Substitutions in a minibinder against a PepSY domain-containing protein

The binder covers a surface made of strands, helices and loops on a PepSY domain-containing protein from Alicyclobacillaceae. It is a helical, 68-residue minibinder that meets this surface mainly through its first and third helices. Every structure and binding outcome here is a computational prediction, with no experimental measurement behind it.

Target sequence: MAPNQPSDTTTASSVSPAYIMDAPEEHGENREFNIRSSVQVSREALRDAYVASRTAYTDKLKKYAKCSQADATKAITAAHPGMKVSHVQLRNIRTSLVYVGVAEDDEDRYLCVVDAGNGKLLLDKPLPTHHERVFADSK

Starting binder: QSPEEMVKRELKYPLKELKFYDPEKYDLVMSMIDRMKDMNEDQQFETFQSIQEIIFTAMVVAAERASQ

Here is the predicted structure of the unmutated complex.
């Protein structure tokens, strides 16, 4: 708790705070979810991927993954046998590299997140179904 | 390729889900994407990360409503 050596780095240029304040970034914490993958990608590596990736951000992230999209699909299928698994995609949630996908059938729908390093299911939460879609605007 | 086109391509499905589950956040995100054309690379990167977080958070919120 050194009283601030005057924030010597006026590094104001790295963040555009005004419009992003609506995001759940208040205080810079993981307020809405607690997802940590065994693979962490530094913000520098994420920035390099963004700068290099005018055509394929996700392709630049693949080199950090230790399990494949097929492995992630398998983990979701094992958790939800008989459901259709769709749109499994390598993404980063902050620094955590994961696969995000959906499992669904006629009655249920689940948001699923898989660790891109070890293939473990990190999140598995029900989503509103098609019937609940009709009432999505009701609070 | 423009930043706008890149984001829409890379987050195609997440954006479709966001529009379905949280139209207000979808409108916010689309406005952020539109403004990326006026940003430098660092600002674009930060905006892209915020967009990803907004989308995922909105999906978690939608899931929490289903659990209640």
């Amino acid at each position: 708790m050194a009283p601030n050596q005057p924030s010597d780095t006026t590094t104001a240029s790295s963040v555009s705070p005004a419009y992003i304040m609506d995001a759940p970034e208040e205080h810079g914490e993981n307020r809405e979810f607690n997802i940590r993958s065994s693979v962490q990608v530094s913000r520098e590596a994420l920035r390099d991927a963004y700068v290099a990736s005018r055509t394929a951000y996700t392709d630049k992230l693949k080199k950090y993954a230790k399990c494949s999209q097929a492995d992630a699909t398998k983990a979701i299928t094992a958790a939800h046998p008989g459901m259709k698994v769709s749109h499994v995609q390598l993404r980063n949630i902050r620094t955590s590299l994961v696969y995000v996908g959906v499992a669904e059938d006629d009655e249920d729908r689940y948001l699923c997140v898989v660790d891109a390093g070890n293939g473990k299911l990190l999140l598995d939460k029900p989503l509103p179904t098609h019937h609940e879609r009709v009432f999505a605007d009701s609070k | 390729q423009s930043p706008e086109e890149m984001v829409k391509r890379e987050l195609k499905y997440p954006l479709k889900e966001l529009k379905f589950y949280d139209p207000e956040k979808y409108d916010l995100v689309m406005s952020m994407i539109d403004r990326m054309k006026d940003m430098n690379e660092d600002q674009q990167f930060e905006t892209f990360q915020s967009i990803q977080e907004i989308i995922f958070t909105a999906m978690v919120v939608a899931a929490e409503r289903a659990s209640q």

All substitutions are in the binder. Each mutant is made from, and compared with, the baseline, meaning the best design so far.

1. Pro14, in the binder's first helix, rests against target Arg91. With P14E, is binding increased, decreased or unchanged? Prediction: increased. Glu14 forms a salt bridge with Arg91, and binder Phe20 gains contact with target His130. Pairing opposite charges probably helps, and removing a proline may also steady the helix. P14E enters the baseline.

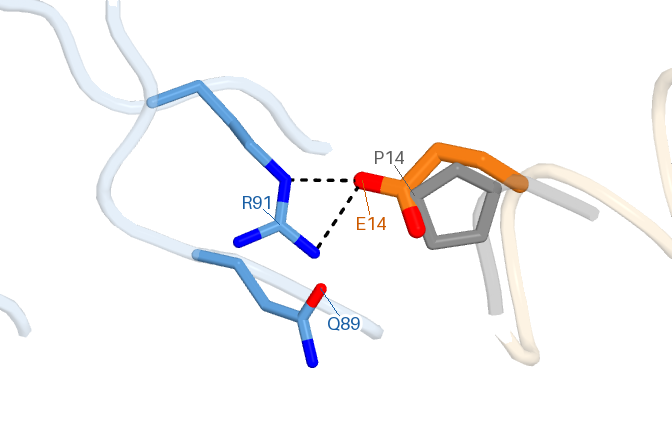
P14E near target Gln89 and Arg91, with the old side chain in gray, the new one in orange and target residues in blue. Only one of the repeated predictions is pictured each time, with dashes for its possible hydrogen bonds; the description keeps to bonds found in a majority of the models.

2. Ser50, in the third helix, has no lasting contact with the target. Does S50T give a stronger binder, a weaker binder or no change? Prediction: a weaker binder. Thr50 only grazes target Ile20 and Ala23, and the contacts do not explain the loss. The baseline keeps Ser50.

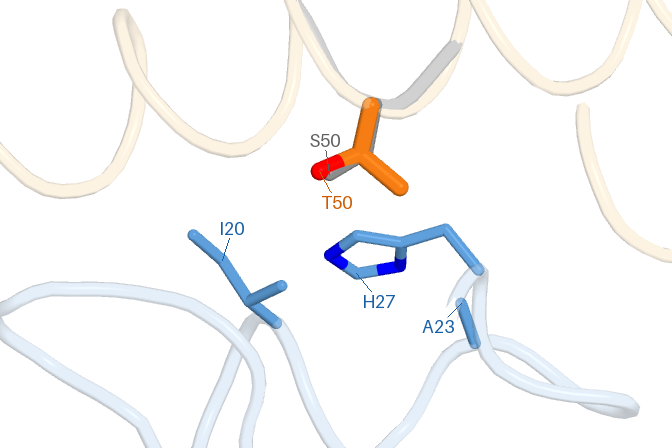
S50T near target Ile20, Ala23 and His27, with the old binder superimposed on the new pose.

3. Glu14 pairs with target Arg91. Is E14Q a good idea or a bad idea for binding? Prediction: a bad idea; binding drops sharply. The mutant has no reliable modelled placement on the target. Glutamine keeps the shape of glutamate without its charge, which suggests that the charge matters here. Glu14 stays.

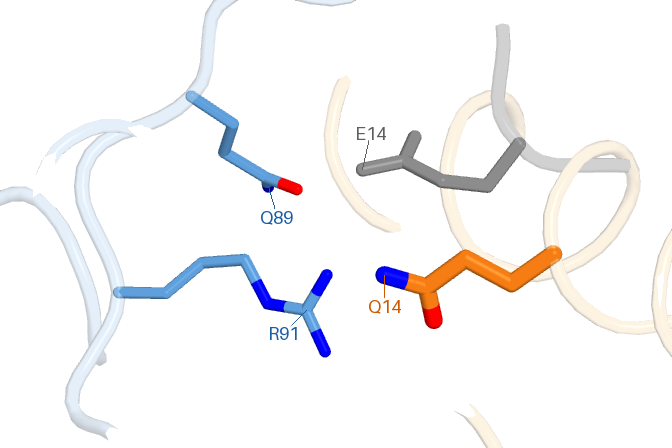
E14Q beside target Gln89 and Arg91.

4. Does E14D, at the same partner of target Arg91, compromise recognition? Prediction: no, recognition is essentially unaffected. Asp14 still makes the salt bridge despite being shorter, so charge seems to count for more than exact reach. With nothing gained, the baseline keeps Glu14.

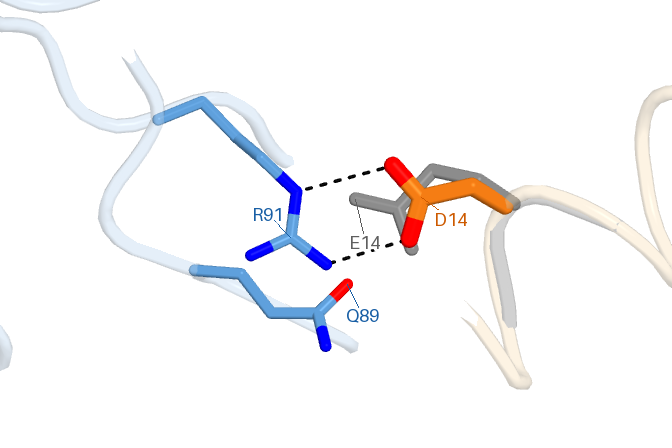
E14D beside target Gln89 and Arg91, with the old binder superimposed on the new pose.

5. Glu17, in the first helix, forms a salt bridge with target Arg109, while Ala63, in the third, lies against target Lys125. With E17D and A63V together, is binding increased, decreased or unchanged? Prediction: greatly decreased. No dependable binding arrangement emerges. Aspartate may fall short of Arg109, or valine may crowd its site, but the two effects cannot be separated. Neither is kept.

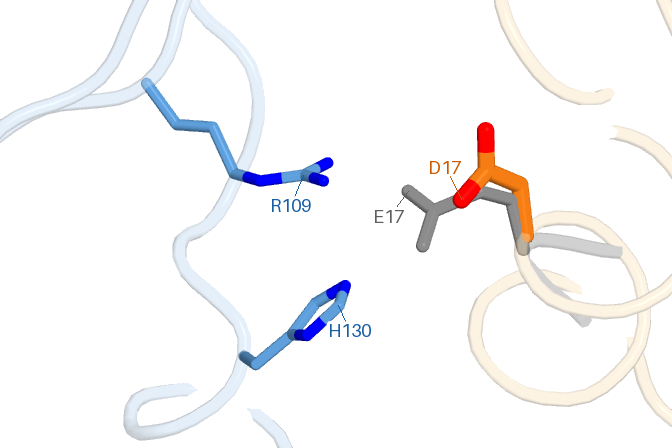
E17D near target Arg109 and His130, with the mutant superimposed on the earlier design's pose.

6. Besides the link from Glu17 to target Arg109, the binder sets Phe56, in its third helix, against target Phe33, Ile35, Ile93 and Val113. Do E17G and F56L together give a stronger binder, a weaker binder or no change? Prediction: a much weaker binder. Gly17 makes no lasting contact, and Leu56 reaches only Phe33 and Ile93. The binder shifts, and its Tyr13 loses a hydrogen bond to Arg109. The missing salt bridge and the poorer hydrophobic coverage could each contribute. Both substitutions are dropped.

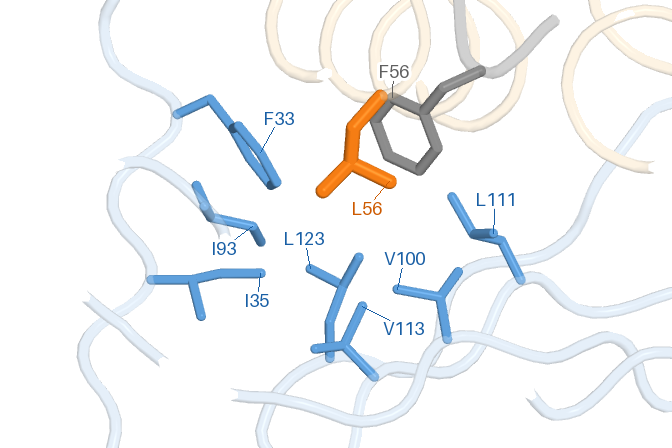
F56L among target Phe33, Ile35, Ile93, Val100, Leu111, Val113 and Leu123.

7. Tyr21, in the first helix, hydrogen-bonds to target Arg109 and to the backbone of target Pro128, which it also leans on. Is Y21W a good idea or a bad idea for binding? Prediction: a bad idea; binding drops. Trp21 gives up these contacts and lies against target Arg133, with a backbone hydrogen bond to it. Binder Glu10 also loses its hydrogen bond to the backbone of target Tyr57. The larger ring may fit poorly beside Pro128. Tyr21 stays.

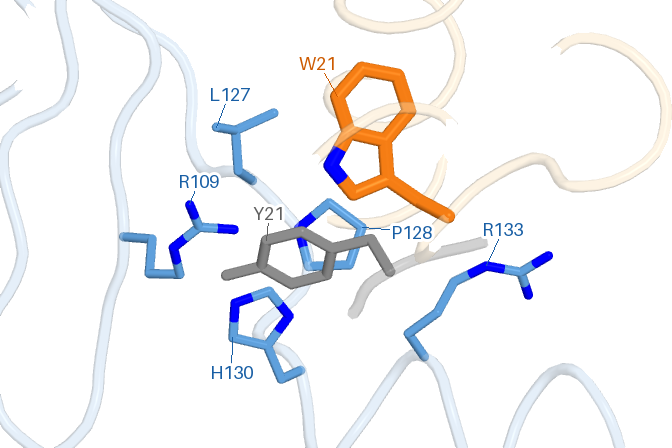
Y21W near target Arg109, Leu127, Pro128, His130 and Arg133.

8. Phe45, in the third helix, sits against Arg43, Leu46, Arg47 and Tyr50 on a target helix. Does F45V compromise recognition? Prediction: yes, recognition is compromised. Val45 touches only Arg47 and Tyr50, and a new salt bridge from binder Glu41 to Arg47 does not make up the difference. Valine is probably too small to span the surface that the ring covers. Phe45 stays.

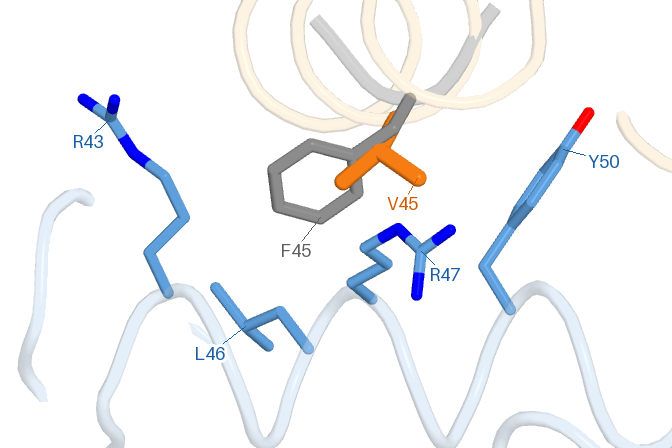
F45V facing target Arg43, Leu46, Arg47 and Tyr50.

9. Phe56 occupies the hydrophobic patch of target Phe33, Ile35, Ile93 and Val113. With F56W, is binding increased, decreased or unchanged? Prediction: increased. Trp56 keeps Ile35, Ile93 and Val113 and trades Phe33 for target Leu111. Nearby, binder Ala66 gains contact with target Pro126. The broader indole ring probably fills the patch better and buries more nonpolar surface. F56W joins P14E in the baseline.

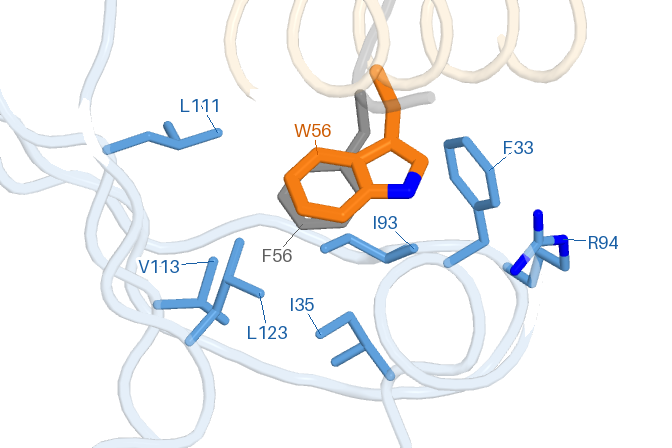
F56W among target Phe33, Ile35, Ile93, Arg94, Leu111, Val113 and Leu123.

10. In the third helix, Gln44 touches and hydrogen-bonds to target Tyr50, while Phe48 meets target Tyr50 and Tyr57. Do Q44Y and F48R together give a stronger binder, a weaker binder or no change? Prediction: a weaker binder. It docks differently, with Tyr44 against target Val134 and Phe135, and Arg48 near the like charge of target Lys125. Losing the fit against the target's tyrosines may be the cause, though neither substitution is tested alone. The baseline stands.

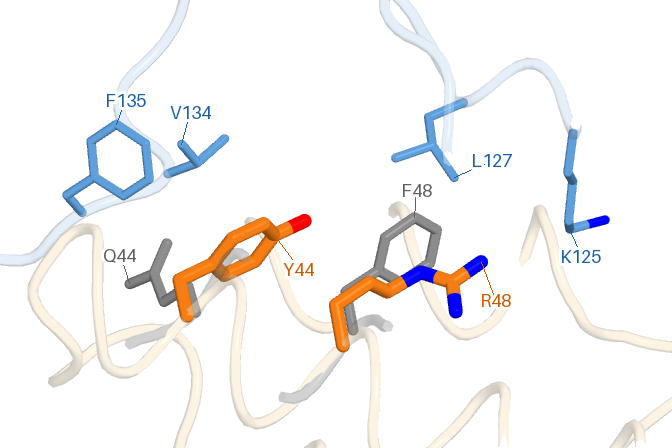
F48R and Q44Y near target Lys125, Leu127, Val134 and Phe135, with the old binder superimposed on the new pose.

11. Phe20, in the first helix, contacts target His130 and Arg133 and makes a backbone hydrogen bond with the latter. Is F20P a good idea or a bad idea for binding? Prediction: a bad idea; binding falls steeply. Pro20 has no persistent contact with the target. Proline removes the aromatic surface and, lacking a backbone NH, probably distorts the helix as well. Phe20 stays.

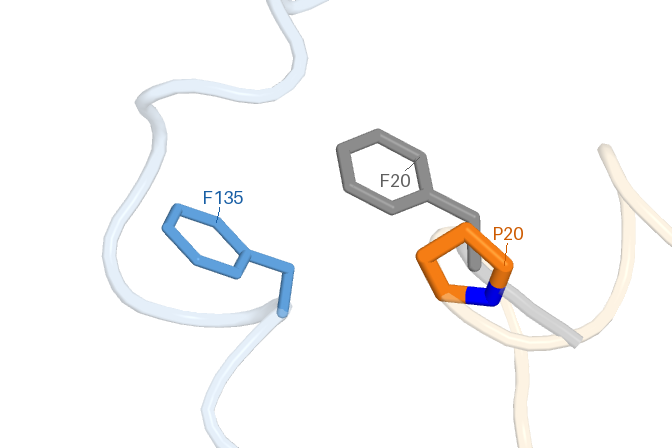
F20P with target Phe135, the old binder superimposed on the new pose.

12. Tyr21 hydrogen-bonds to target Arg109 and the Pro128 backbone and touches target Leu127 and Pro128. Glu64, in the third helix, rests on target Phe33. Do Y21L and E64D together compromise recognition? Prediction: no, recognition is about the same. Leu21 loses the tyrosine's hydrogen bonds but stays against Pro128 and gains a backbone hydrogen bond with target Arg133. Asp64 forms a salt bridge with target Lys125. Gains and losses may cancel, and neither substitution is carried forward.

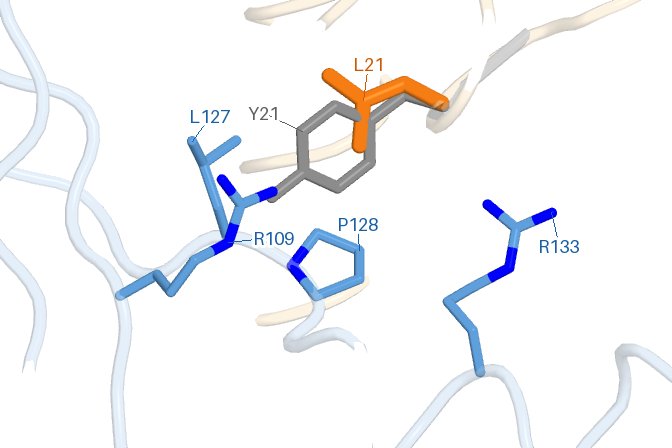
Y21L near target Arg109, Leu127, Pro128 and Arg133, with the old binder superimposed on the new pose.

13. Ala63 now only brushes target Lys125, Pro126 and Leu127. With A63N, is binding increased, decreased or unchanged? Prediction: greatly decreased. Asn63 presses against Pro126, while binder Trp56 leaves target Ile35, Leu111 and Val113 for Phe33 and Arg91. A larger, polar side chain here seems to unseat the tryptophan, so even a position with little contact can matter. Ala63 stays.

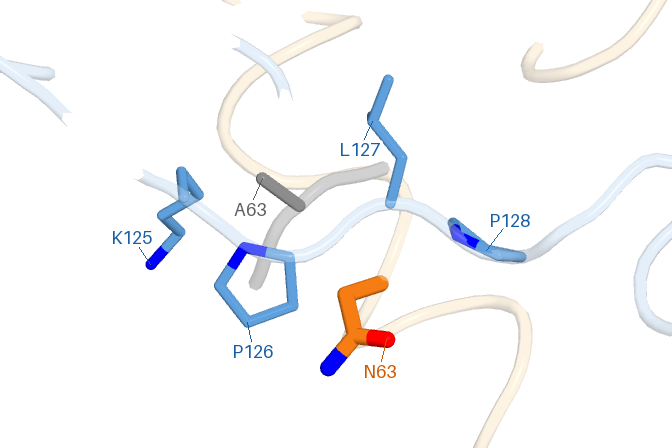
A63N beside target Lys125, Pro126, Leu127 and Pro128.

14. Tyr21 engages target Arg109, Leu127 and Pro128, and Gln44 hydrogen-bonds to target Tyr50. Do Y21L and Q44R together give a stronger binder, a weaker binder or no change? Prediction: a stronger binder. Leu21 sits against Pro128 and Arg44 along Tyr50, both without the former hydrogen bonds. Binder Leu11 gains contact with target Arg91, and binder Glu46 gains a salt bridge with target Arg47. Arginine can lie favorably along an aromatic ring, but neither substitution is isolated, so the credit belongs to the pair. Both enter the baseline.

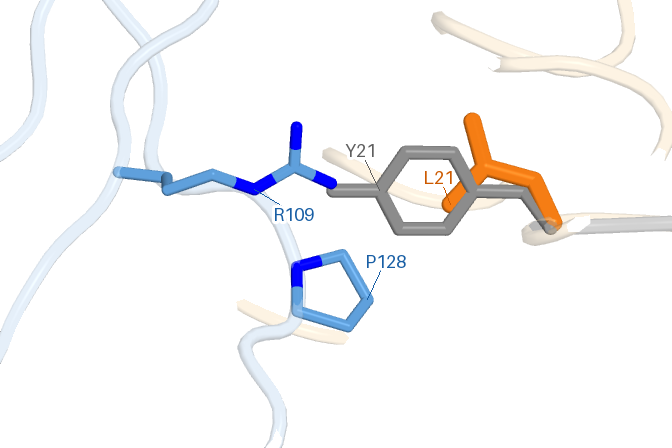
Y21L near target Arg109 and Pro128, with the old binder superimposed on the new pose.

15. Glu14 still forms its salt bridge with target Arg91. Is E14M a good idea or a bad idea for binding? Prediction: a bad idea; binding drops sharply. The mutant cannot be placed on the target with confidence. Methionine has the length but no charge, and it fares much as glutamine does. Charge may not be the whole story, since the starting design does dock with a neutral proline here. Glu14 stays.

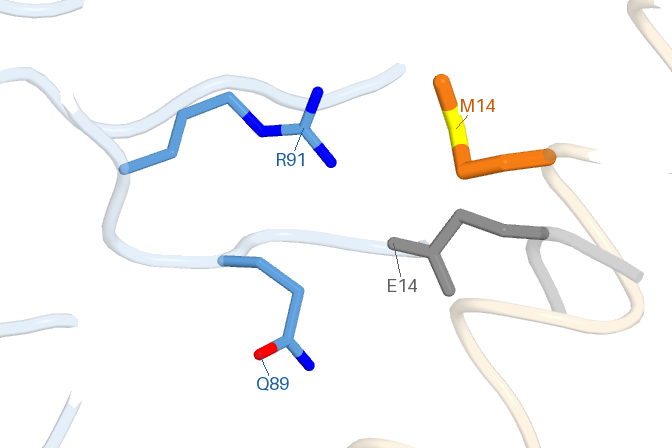
E14M beside target Gln89 and Arg91.

16. Glu14 pairs with target Arg91, and Trp56 covers target Ile35, Ile93, Val113 and Leu123. Do E14P and W56F together compromise recognition? Prediction: yes, severely. Pro14 touches Arg91 without a salt bridge, and binder Leu11 loses its contact there. Phe56 exchanges Leu123 for target Phe33. The result agrees with the separate gains in mutants 1 and 9, though it does not show how the loss divides. The baseline stands.

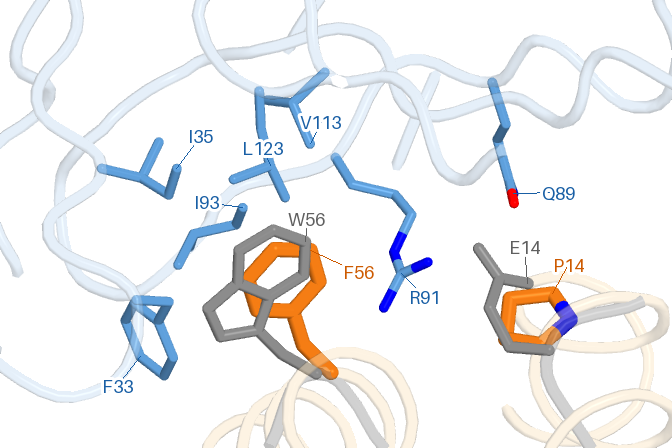
W56F and E14P with target Phe33, Ile35, Gln89, Arg91, Ile93, Val113 and Leu123.

17. Trp56 lies against target Ile35, Ile93, Val113 and Leu123. With W56L alone, is binding increased, decreased or unchanged? Prediction: greatly decreased. Leu56 reaches only target Phe33 and Ile93, and binder Ala66 loses target Pro126 and Leu127. Being hydrophobic is apparently not enough, as the patch seems to need a large ring to fill it. Trp56 stays.

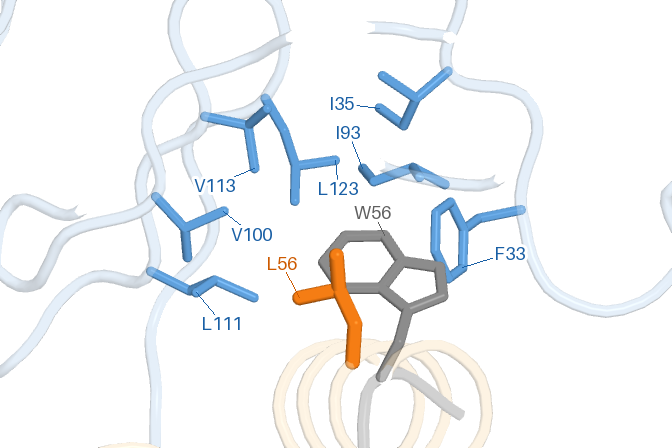
W56L among target Phe33, Ile35, Ile93, Val100, Leu111, Val113 and Leu123.

18. Ala66, near the end of the third helix, touches the target's Pro126, Leu127 and Pro128. Does A66V give a stronger binder, a weaker binder or no change? Prediction: no real change. Val66 meets the same residues, and binder Trp56 regains target Leu111. There seems to be room for the extra methyl groups but little reward for them. Ala66 stays.

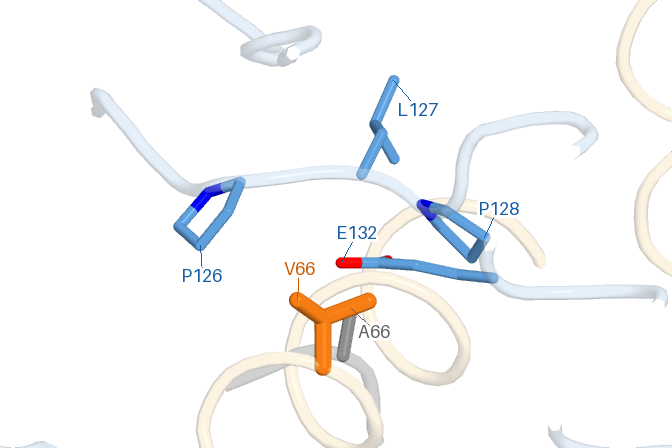
A66V near target Pro126, Leu127, Pro128 and Glu132.

The best design overall is mutant 14, carrying P14E, Y21L, Q44R and F56W. It is predicted to bind far better than the starting design, and its interface is modelled with confidence.

Final binder: QSPEEMVKRELKYELKELKFLDPEKYDLVMSMIDRMKDMNEDQRFETFQSIQEIIWTAMVVAAERASQ

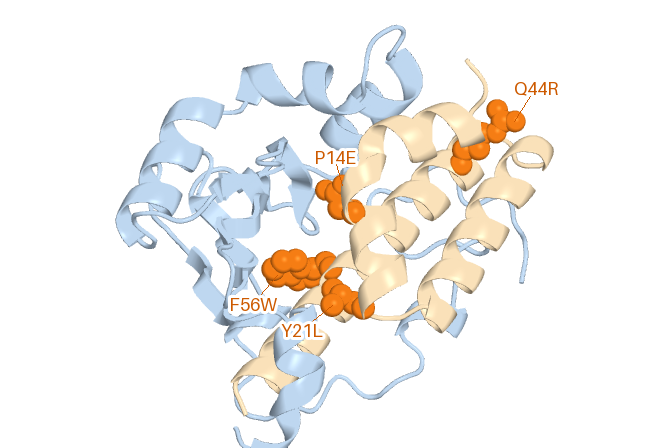
The whole final complex, with the target in pale blue, the binder in pale orange and the side chains that differ from the start as orange spheres.

For this target, the predictions favor an acid at binder position 14, either glutamate or aspartate, facing target Arg91. They favor a large aromatic at position 56, with tryptophan the best of those tried, over target Ile35, Ile93, Val113 and Leu123. They also favor keeping binder Phe45 against the target helix bearing Tyr50, and binder Phe20 against target His130 and Arg133. Binder Leu21 and Arg44 are favored as a pair.

Binder Glu17, opposite target Arg109, and binder Phe48, against target Tyr50 and Tyr57, look worth keeping, although each is changed only in double mutants. Binder Glu10, Asp42, Glu46, Gln49 and Glu53 supply further modelled hydrogen bonds and salt bridges but are untested.

In the binder, the predictions argue against neutral replacements for Glu14, smaller side chains at 45 or 56, proline at 20, tryptophan at 21, threonine at 50 and asparagine at 63. Position 66 accepts alanine or valine, while position 63 appears safest left small.